An exposed phenylalanine lay on one of the β-strands of the binding site, with a leucine, a methionine and a second phenylalanine nearby and charged side chains around them. This surface belonged to a bacterial S1 motif domain-containing protein, and the binder was a nanobody.

Target sequence: MKRVEEITADIEVGKIYEGRVAKLMDFGAFVNILPGKDGLVHISQISDERVENVSDKLSEGEIVKVKVLEVDKQGRVRLSMKAANE

Starting nanobody: QLQLVETGGGLVKPGGSLRLSCVVSGFTSGYYRDAWVRQAPGKELEWVSDIMDFVGVKYYADSVKGRFTISTDNAKNTLYLQMSSLKPEDTAVYYCARRVATPYEDRYYWGQGTQVTVSS

This is the structural model for those sequences.
């Protein structure tokens, strides 16, 4: 009888994901990078150019490349589109 | 479910200082931005300062820049407003607020306010 260990995917700091924009906010966007796991791309992390409105650059449902900058002890994930494109 | 309680208000002379505290009780899951908002007698609400600590971003209204400092102590679940060089026009009820944002929720929770009076 084969025993299968389930491995739950964890978010890795420094890793680049292709994530789906889940929700736009005035301060940035929530991006889904793994099943049930969202991170925040702050408006300052969308582009090297100044972004006035998040909706000018992003749409809900859009696939974006994001790099994980930080995961805190509460599981909040800070993402950067800028860092993913260097 | 969240409750916010401001303390530290009072009477102070012009040029003085006060430190307001806002203790947040209840668990906040997700991303949040904390703010101080004031209302002077007969005036509309004025957004004084806010902080999104997770990303290290702070905002100050022009009327208070250089005199007020917003900060947090996450271990105590407390938001602060350090007010210096106080002027009579800073007289107001000061409210703290927490905006909780997730893909599914975008809500404000407000405190009851604390009175600050700057008078000779």
């Amino acid at each position: 009888m084969k025993r299968v260990e389930e491995i739950t995917a964890d978010i890795e700091v420094g890793k680049i994901y292709e994530g789906r924009v889940a929700k736009l906010m005035d301060f940035g966007a929530f991006v889904n990078i793994l099943p049930g796991k969202d991170g925040l791309v702050h408006i300052s992390q969308i582009s090297d150019e100044r972004v006035e409105n998040v909706s000018d650059k992003l749409s809900e449902g859009e696939i974006v490349k994001v790099k994980v900058l930080e995961v805190d002890k509460q599981g909040r994930v800070r993402l950067s589109m800028k860092a993913a494109n260097e | 479910q969240l409750q916010l309680v401001e303390t530290g208000g009072g009477l102070v002379k012009p040029g003085g200082s006060l430190r307001l505290s806002c203790v947040v009780s209840g668990f906040t899951s997700g991303y949040y931005r904390d703010a101080w908002v004031r209302q002077a007698p007969g005036k509309e609400l004025e957004w004084v300062s806010d902080i999104m600590d997770f990303v290290g971003v702070k905002y100050y209204a022009d009327s208070v820049k250089g005199r007020f400092t917003i900060s947090t102590d996450n271990a105590k679940n407390t938001l602060y407003l350090q007010m210096s060089s106080l002027k009579p026009e800073d007289t107001a009820v000061y409210y703290c607020a927490r905006r909780v944002a997730t893909p599914y929720e975008d809500r404000y929770y407000w405190g009851q306010g604390t009175q600050v009076t700057v008078s000779s």

Residues are numbered sequentially along each chain, not by an antibody scheme. Every structure and outcome here came from computation, and none from a laboratory measurement.

In the starting model, Y31 of the nanobody's first binding loop, CDR1, lay against that phenylalanine, target F30, and against target L40 and R76. In CDR2, M52 met target F27 and L40, while F54 and V55 gathered around target R78. In CDR3, R99 paired with target D26, A101 and P103 rested on target F30, and D106 touched target M25. This design was the first baseline, the best design so far, on which a candidate was built and against which it was judged.

The first candidate, R99S, had lower predicted affinity. The CDR3 arginine had formed a salt bridge with target D26, and serine has neither the charge nor the reach to replace it. That loss was the likely cause, although the variant could not be placed reliably on the target. R99 stayed.

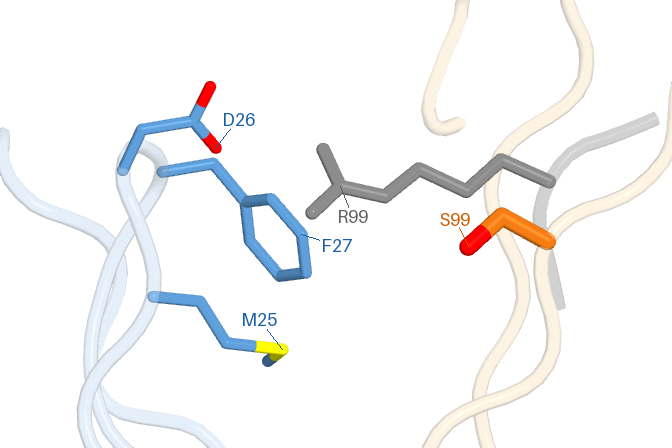
R99S is shown with the old side chain in gray, the new one in orange, and target M25, D26 and F27 in blue. Dashes in these pictures mark polar contacts in a single prediction; the text follows the consensus of the predictions, so the two can differ.

With F54M+Y104G+D106E, the modelled interface deteriorated sharply. Binder F54 had been seated against target D72, R76, V77 and R78, and D106 against target M25, while Y104 in CDR3 had no consistent partner. Methionine lacks a flat ring, glycine loosens a loop, and glutamate carries its charge farther out than aspartate. Any of these could have mattered, and no dependable binding geometry emerged to separate them.

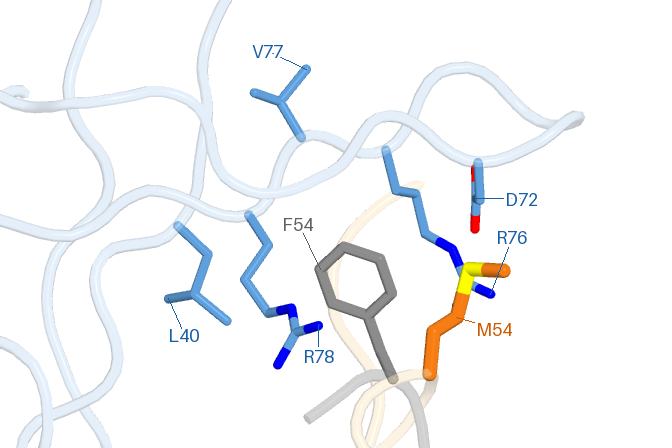
F54M is shown near target D72, R76, V77 and R78, with the variant laid onto the earlier design's pose.

Y31E lowered predicted affinity greatly. The tyrosine had covered target F30, L40 and R76 and made a hydrogen bond to the backbone of target V77. The variant's placement was uncertain, but glutamate would remove the aromatic surface and bring a charge onto a largely nonpolar patch. The nearby target arginine apparently could not compensate.

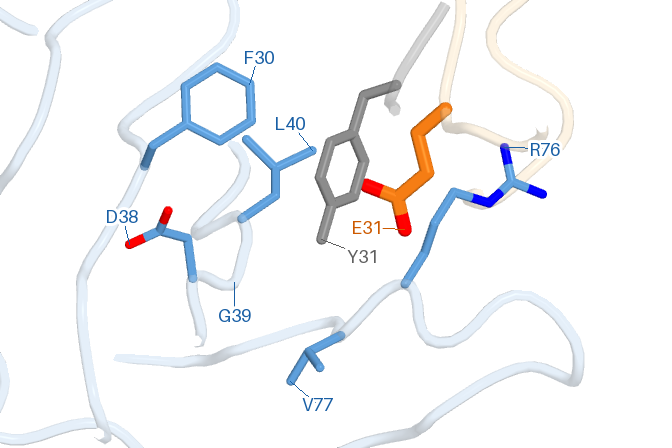
Y31E is overlaid on the earlier design's pose, beside target F30, L40, R76 and V77.

R33K raised predicted affinity greatly. This CDR1 position only grazed target D26 and F27, whether it held arginine or lysine, so its own contacts did not explain the result. Elsewhere, binder Y59 came to rest against target H42. Lysine keeps the positive charge with a smaller end group, which may have let the neighbouring loops settle differently. The K33 design became the baseline.

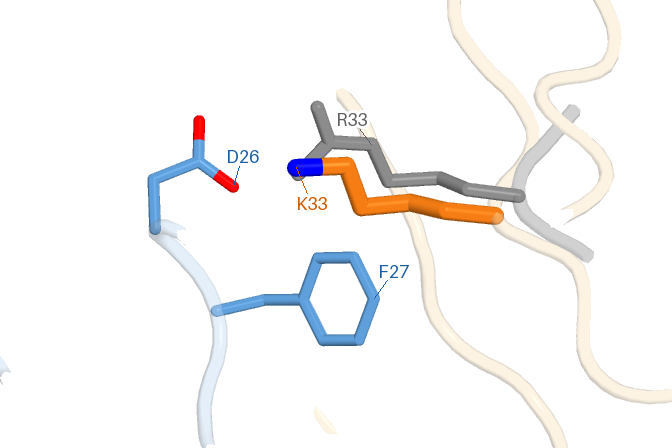
R33K is shown with target D26 and F27.

The modelled interface deteriorated with G30S. The backbone of this CDR1 glycine had been hydrogen-bonded to target R76, whereas serine merely brushed that residue. Binder F54 gained contact with target L40, and P103 with target A22, but Y59 left target H42. Glycine allows backbone angles that other residues disfavor, so serine may have shifted the loop enough to break the bond. G30 was retained.

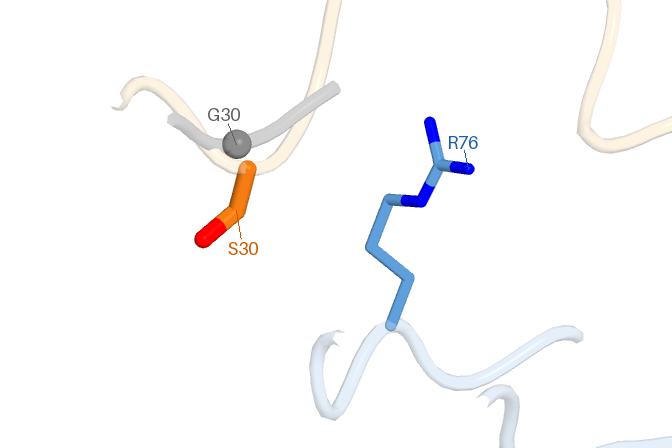
G30S is shown next to target R76.

Predicted affinity was much lower for F54D. The CDR2 ring had fitted among target D72, R76, V77 and R78, and without it the model found no convincing way to seat the nanobody. An acid might seem a natural partner for arginines, but these also offer flat ends and hydrocarbon stems for a ring to lie against. Aspartate probably gave up that packing and may have been repelled by target D72.

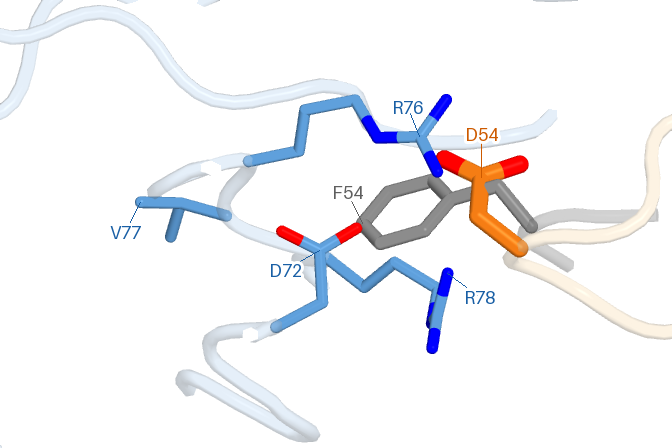
F54D is shown among target D72, R76, V77 and R78.

D106W caused a large deterioration of the modelled interface. The CDR3 aspartate had lain against target M25, and the tryptophan variant had no trustworthy placement. Although aromatic rings often pair well with methionine, this one may have been too bulky for the space, or the loop may have needed aspartate to hold its shape.

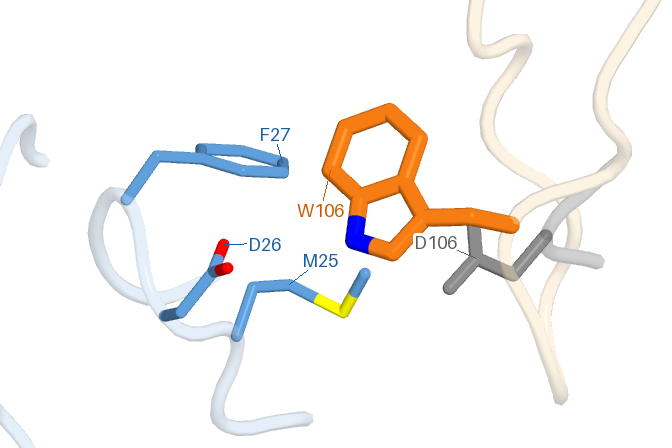
D106W is superimposed on the earlier design's pose, near target M25, D26 and F27.

Y104S brought a large improvement in the modelled interface. Neither residue at this CDR3 position held a lasting contact with the target, and the only change noted elsewhere was that binder M52 parted from target L40. The contacts therefore left the gain unexplained, though an effect on loop conformation was possible. S104 joined K33 in the baseline.

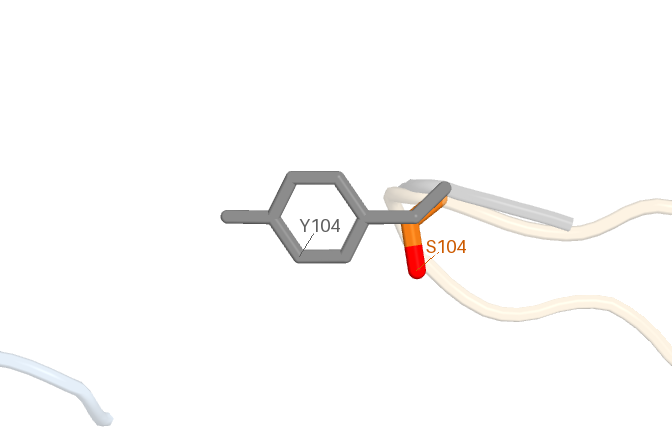
Y104S is shown with no target residue close enough to be drawn.

For V55L, predicted affinity was lower. Valine in CDR2 had rested against target H42 and R78, and leucine kept those partners while also reaching target L40. Touching more of the target thus did not make a better design. The compact, β-branched valine perhaps suited the loop better, or leucine crowded its neighbours.

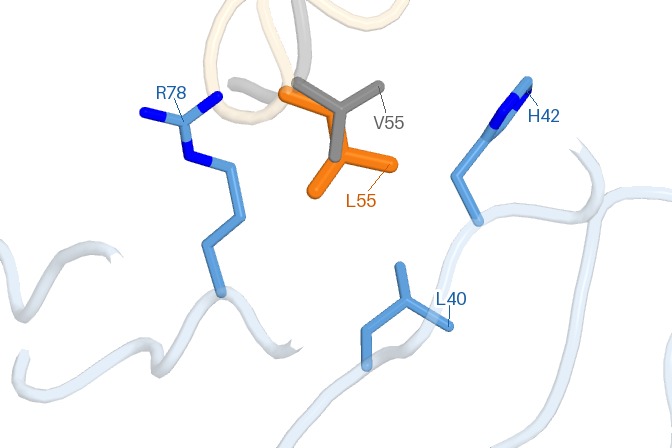
V55L is shown with target L40, H42 and R78.

The combination Y31R+Y32K+F54I made the modelled interface deteriorate severely. It removed the Y31 ring from target F30 and L40 and the F54 ring from the cluster around target V77, along with the light touch of Y32 on target Q74 and R76. No reliable pose remained. New positive charges near target R76 were plausibly unfavorable, and isoleucine is a poor copy of a flat ring, but the damage could not be assigned to one substitution.

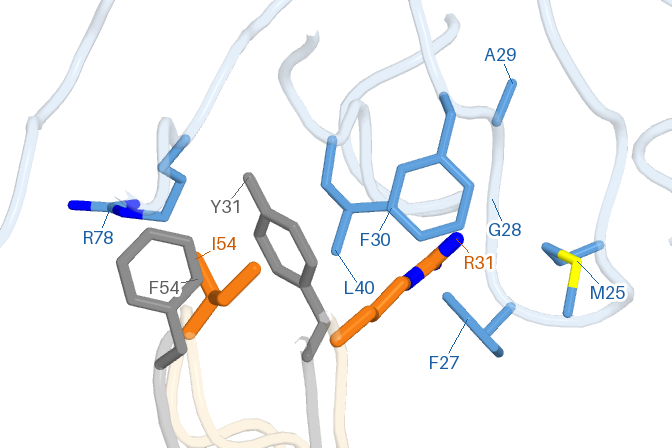
Y31R and F54I are laid onto the earlier design's pose, with target residues including F27, F30, L40 and R78.

Y31H+F54M+V57A gave far lower predicted affinity. These changes were chemically milder, yet the nanobody's position again became uncertain. Histidine is smaller and more polar than tyrosine and might not span from target F30 to the V77 backbone. Methionine would trade the rigid ring at binder position 54 for a flexible chain, and alanine would shorten V57, which had leaned on target H42. Their separate effects were unresolved.

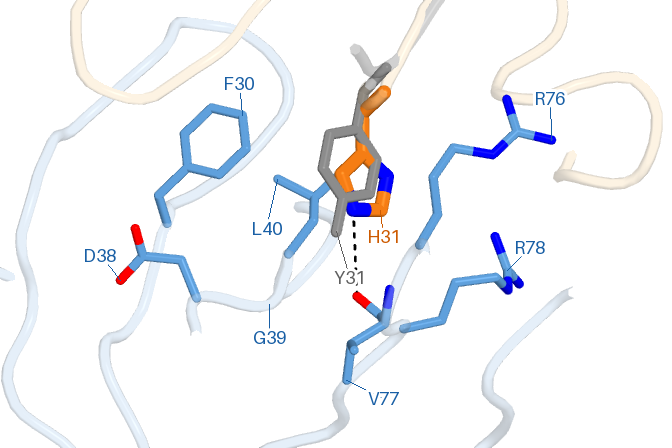
Y31H is shown with target F30, L40, R76, V77 and their neighbours.

Y108V left predicted affinity essentially unchanged. Neither tyrosine nor valine at this CDR3 position engaged the target consistently, which probably explained why this ring could be spared. With no advantage to carry forward, the baseline kept Y108.

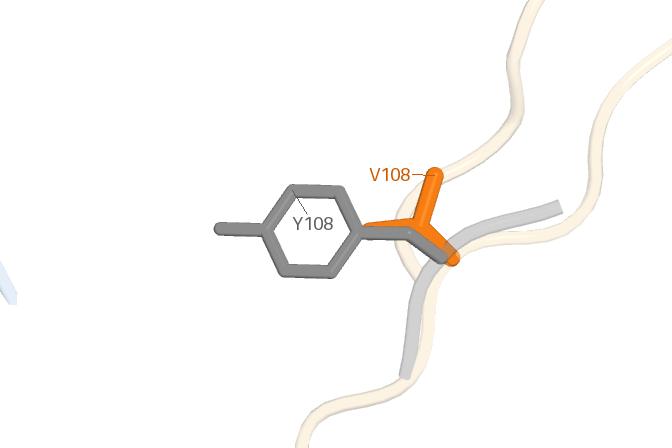
Y108V is shown without target residues, none being near enough to draw.

Under Y32E+M52W+V57T, the modelled interface deteriorated greatly. Binder Y32 had skimmed target Q74 and R76, M52 had lain against target F27, and V57 against target H42. The variant could not be positioned with any certainty. Tryptophan may have been too large for the space filled by the pliable methionine, but the added charge at 32 or the added hydroxyl at 57 could also have been responsible.

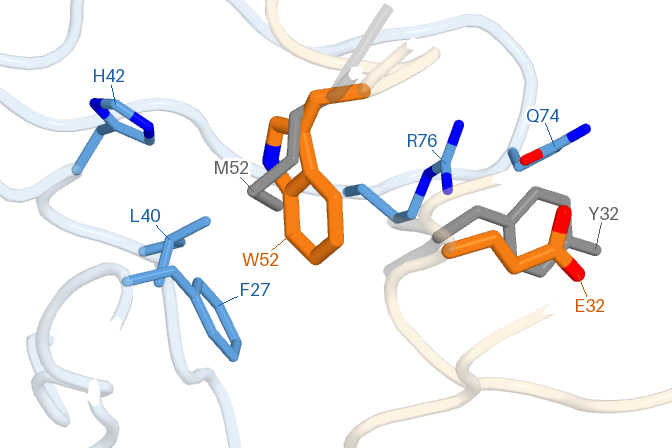
M52W and Y32E are shown with target F27, L40, H42, Q74 and R76.

The modelled interface was about the same after E105T. This CDR3 residue had no regular target partner before or after, so its negative charge appeared to matter little. E105 remained in the baseline.

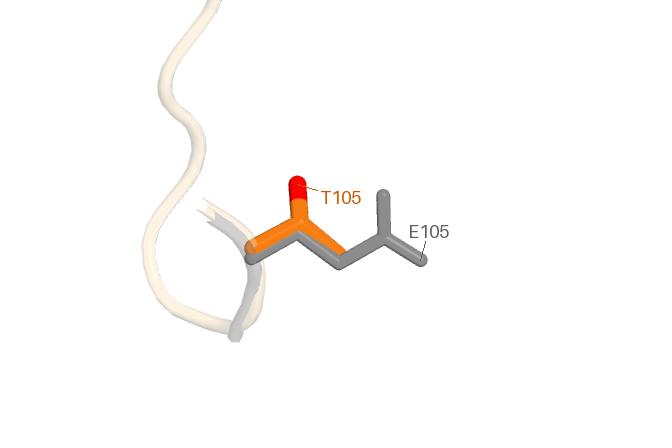
E105T is shown with no target residue within drawing distance.

Predicted affinity was higher with T28V+T102N+S104Y. Position 28 in CDR1 still made no persistent contact, and N102 in CDR3 brushed target F30 much as threonine had. The restored Y104 lightly touched target D38, and the nanobody's own F27 gained a contact with target Q74. Because removing Y104 had helped earlier, its effect may have depended on its neighbours, or the other substitutions may have outweighed its cost. None could be credited alone, and all three entered the baseline.

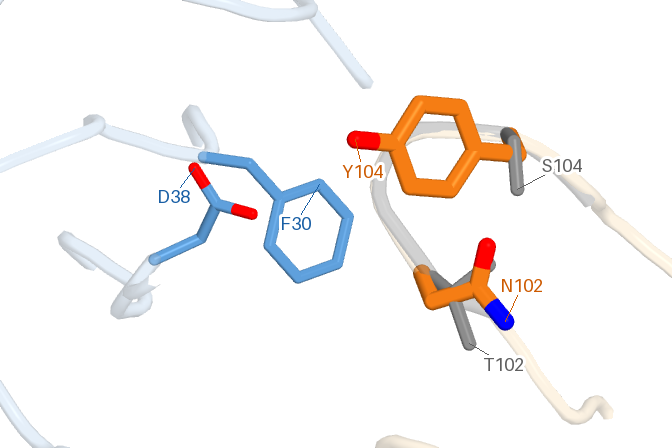
T102N and S104Y are shown with target F30 and D38.

P103N led to lower predicted affinity. The CDR3 proline had sat against target F30 and D38. Asparagine formed a hydrogen bond to target D38 but lost the contact with the phenylalanine. A surface hydrogen bond competes with water, and this one probably did not repay the loss of proline's nonpolar ring and backbone stiffness. P103 was kept.

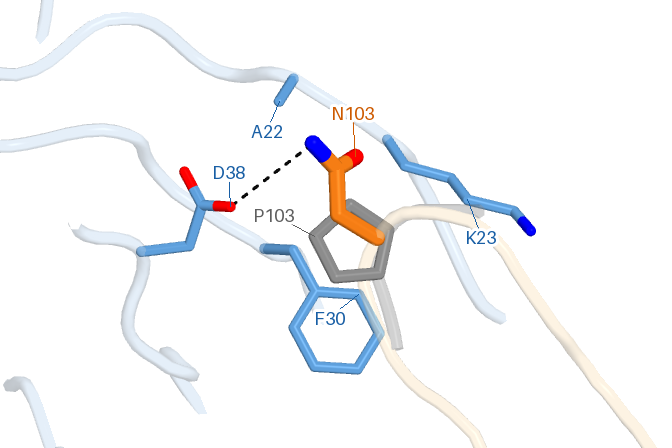
P103N is shown with target A22, K23, F30 and D38.

The best design overall was T28V+R33K+T102N relative to the start, with position 104 back at tyrosine. Its interface was modelled with confidence, and its predicted affinity was far higher than that of the starting nanobody.

Final nanobody: QLQLVETGGGLVKPGGSLRLSCVVSGFVSGYYKDAWVRQAPGKELEWVSDIMDFVGVKYYADSVKGRFTISTDNAKNTLYLQMSSLKPEDTAVYYCARRVANPYEDRYYWGQGTQVTVSS

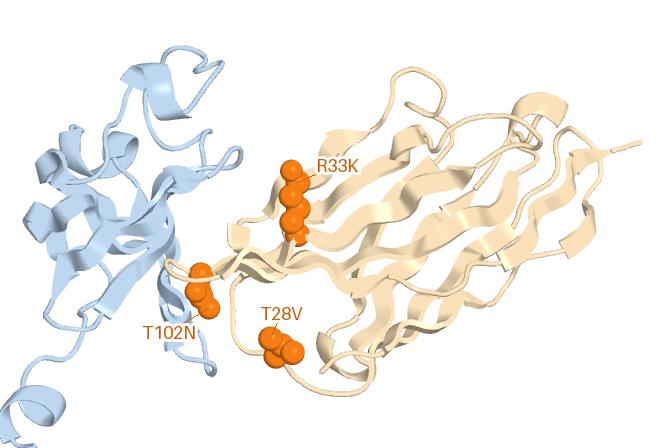
The whole final complex is shown with the target in pale blue, the binder in pale orange, and side chains that differ from the start as orange spheres.

Against this target, the predictions favored a binder anchored by aromatic rings: Y31 across target F30, L40 and R76, with a hydrogen bond to the target V77 backbone, and F54 among target D72, R76, V77 and R78. Around these, they favored glycine at binder position 30 for a backbone bond to target R76, a compact valine at 55 beside target H42 and R78, arginine at 99 opposite target D26, proline at 103 on target F30, and aspartate over tryptophan at 106 beside target M25. Binder M52 and A101 on target F27, V57 on target H42 and F27 on target Q74 completed the interface, though none was varied alone.

The predictions also preferred lysine to arginine at 33, supported V28 and N102 only as part of a combination, gave mixed evidence at 104, and tolerated the changes tried at 105 and 108. The modelled gains came from positions with little or no direct contact. What the predictions advised against was replacing either anchoring ring with a charge, adding bulk at 30, 55 or 106, and giving up the salt bridge at 99 or the proline packing at 103.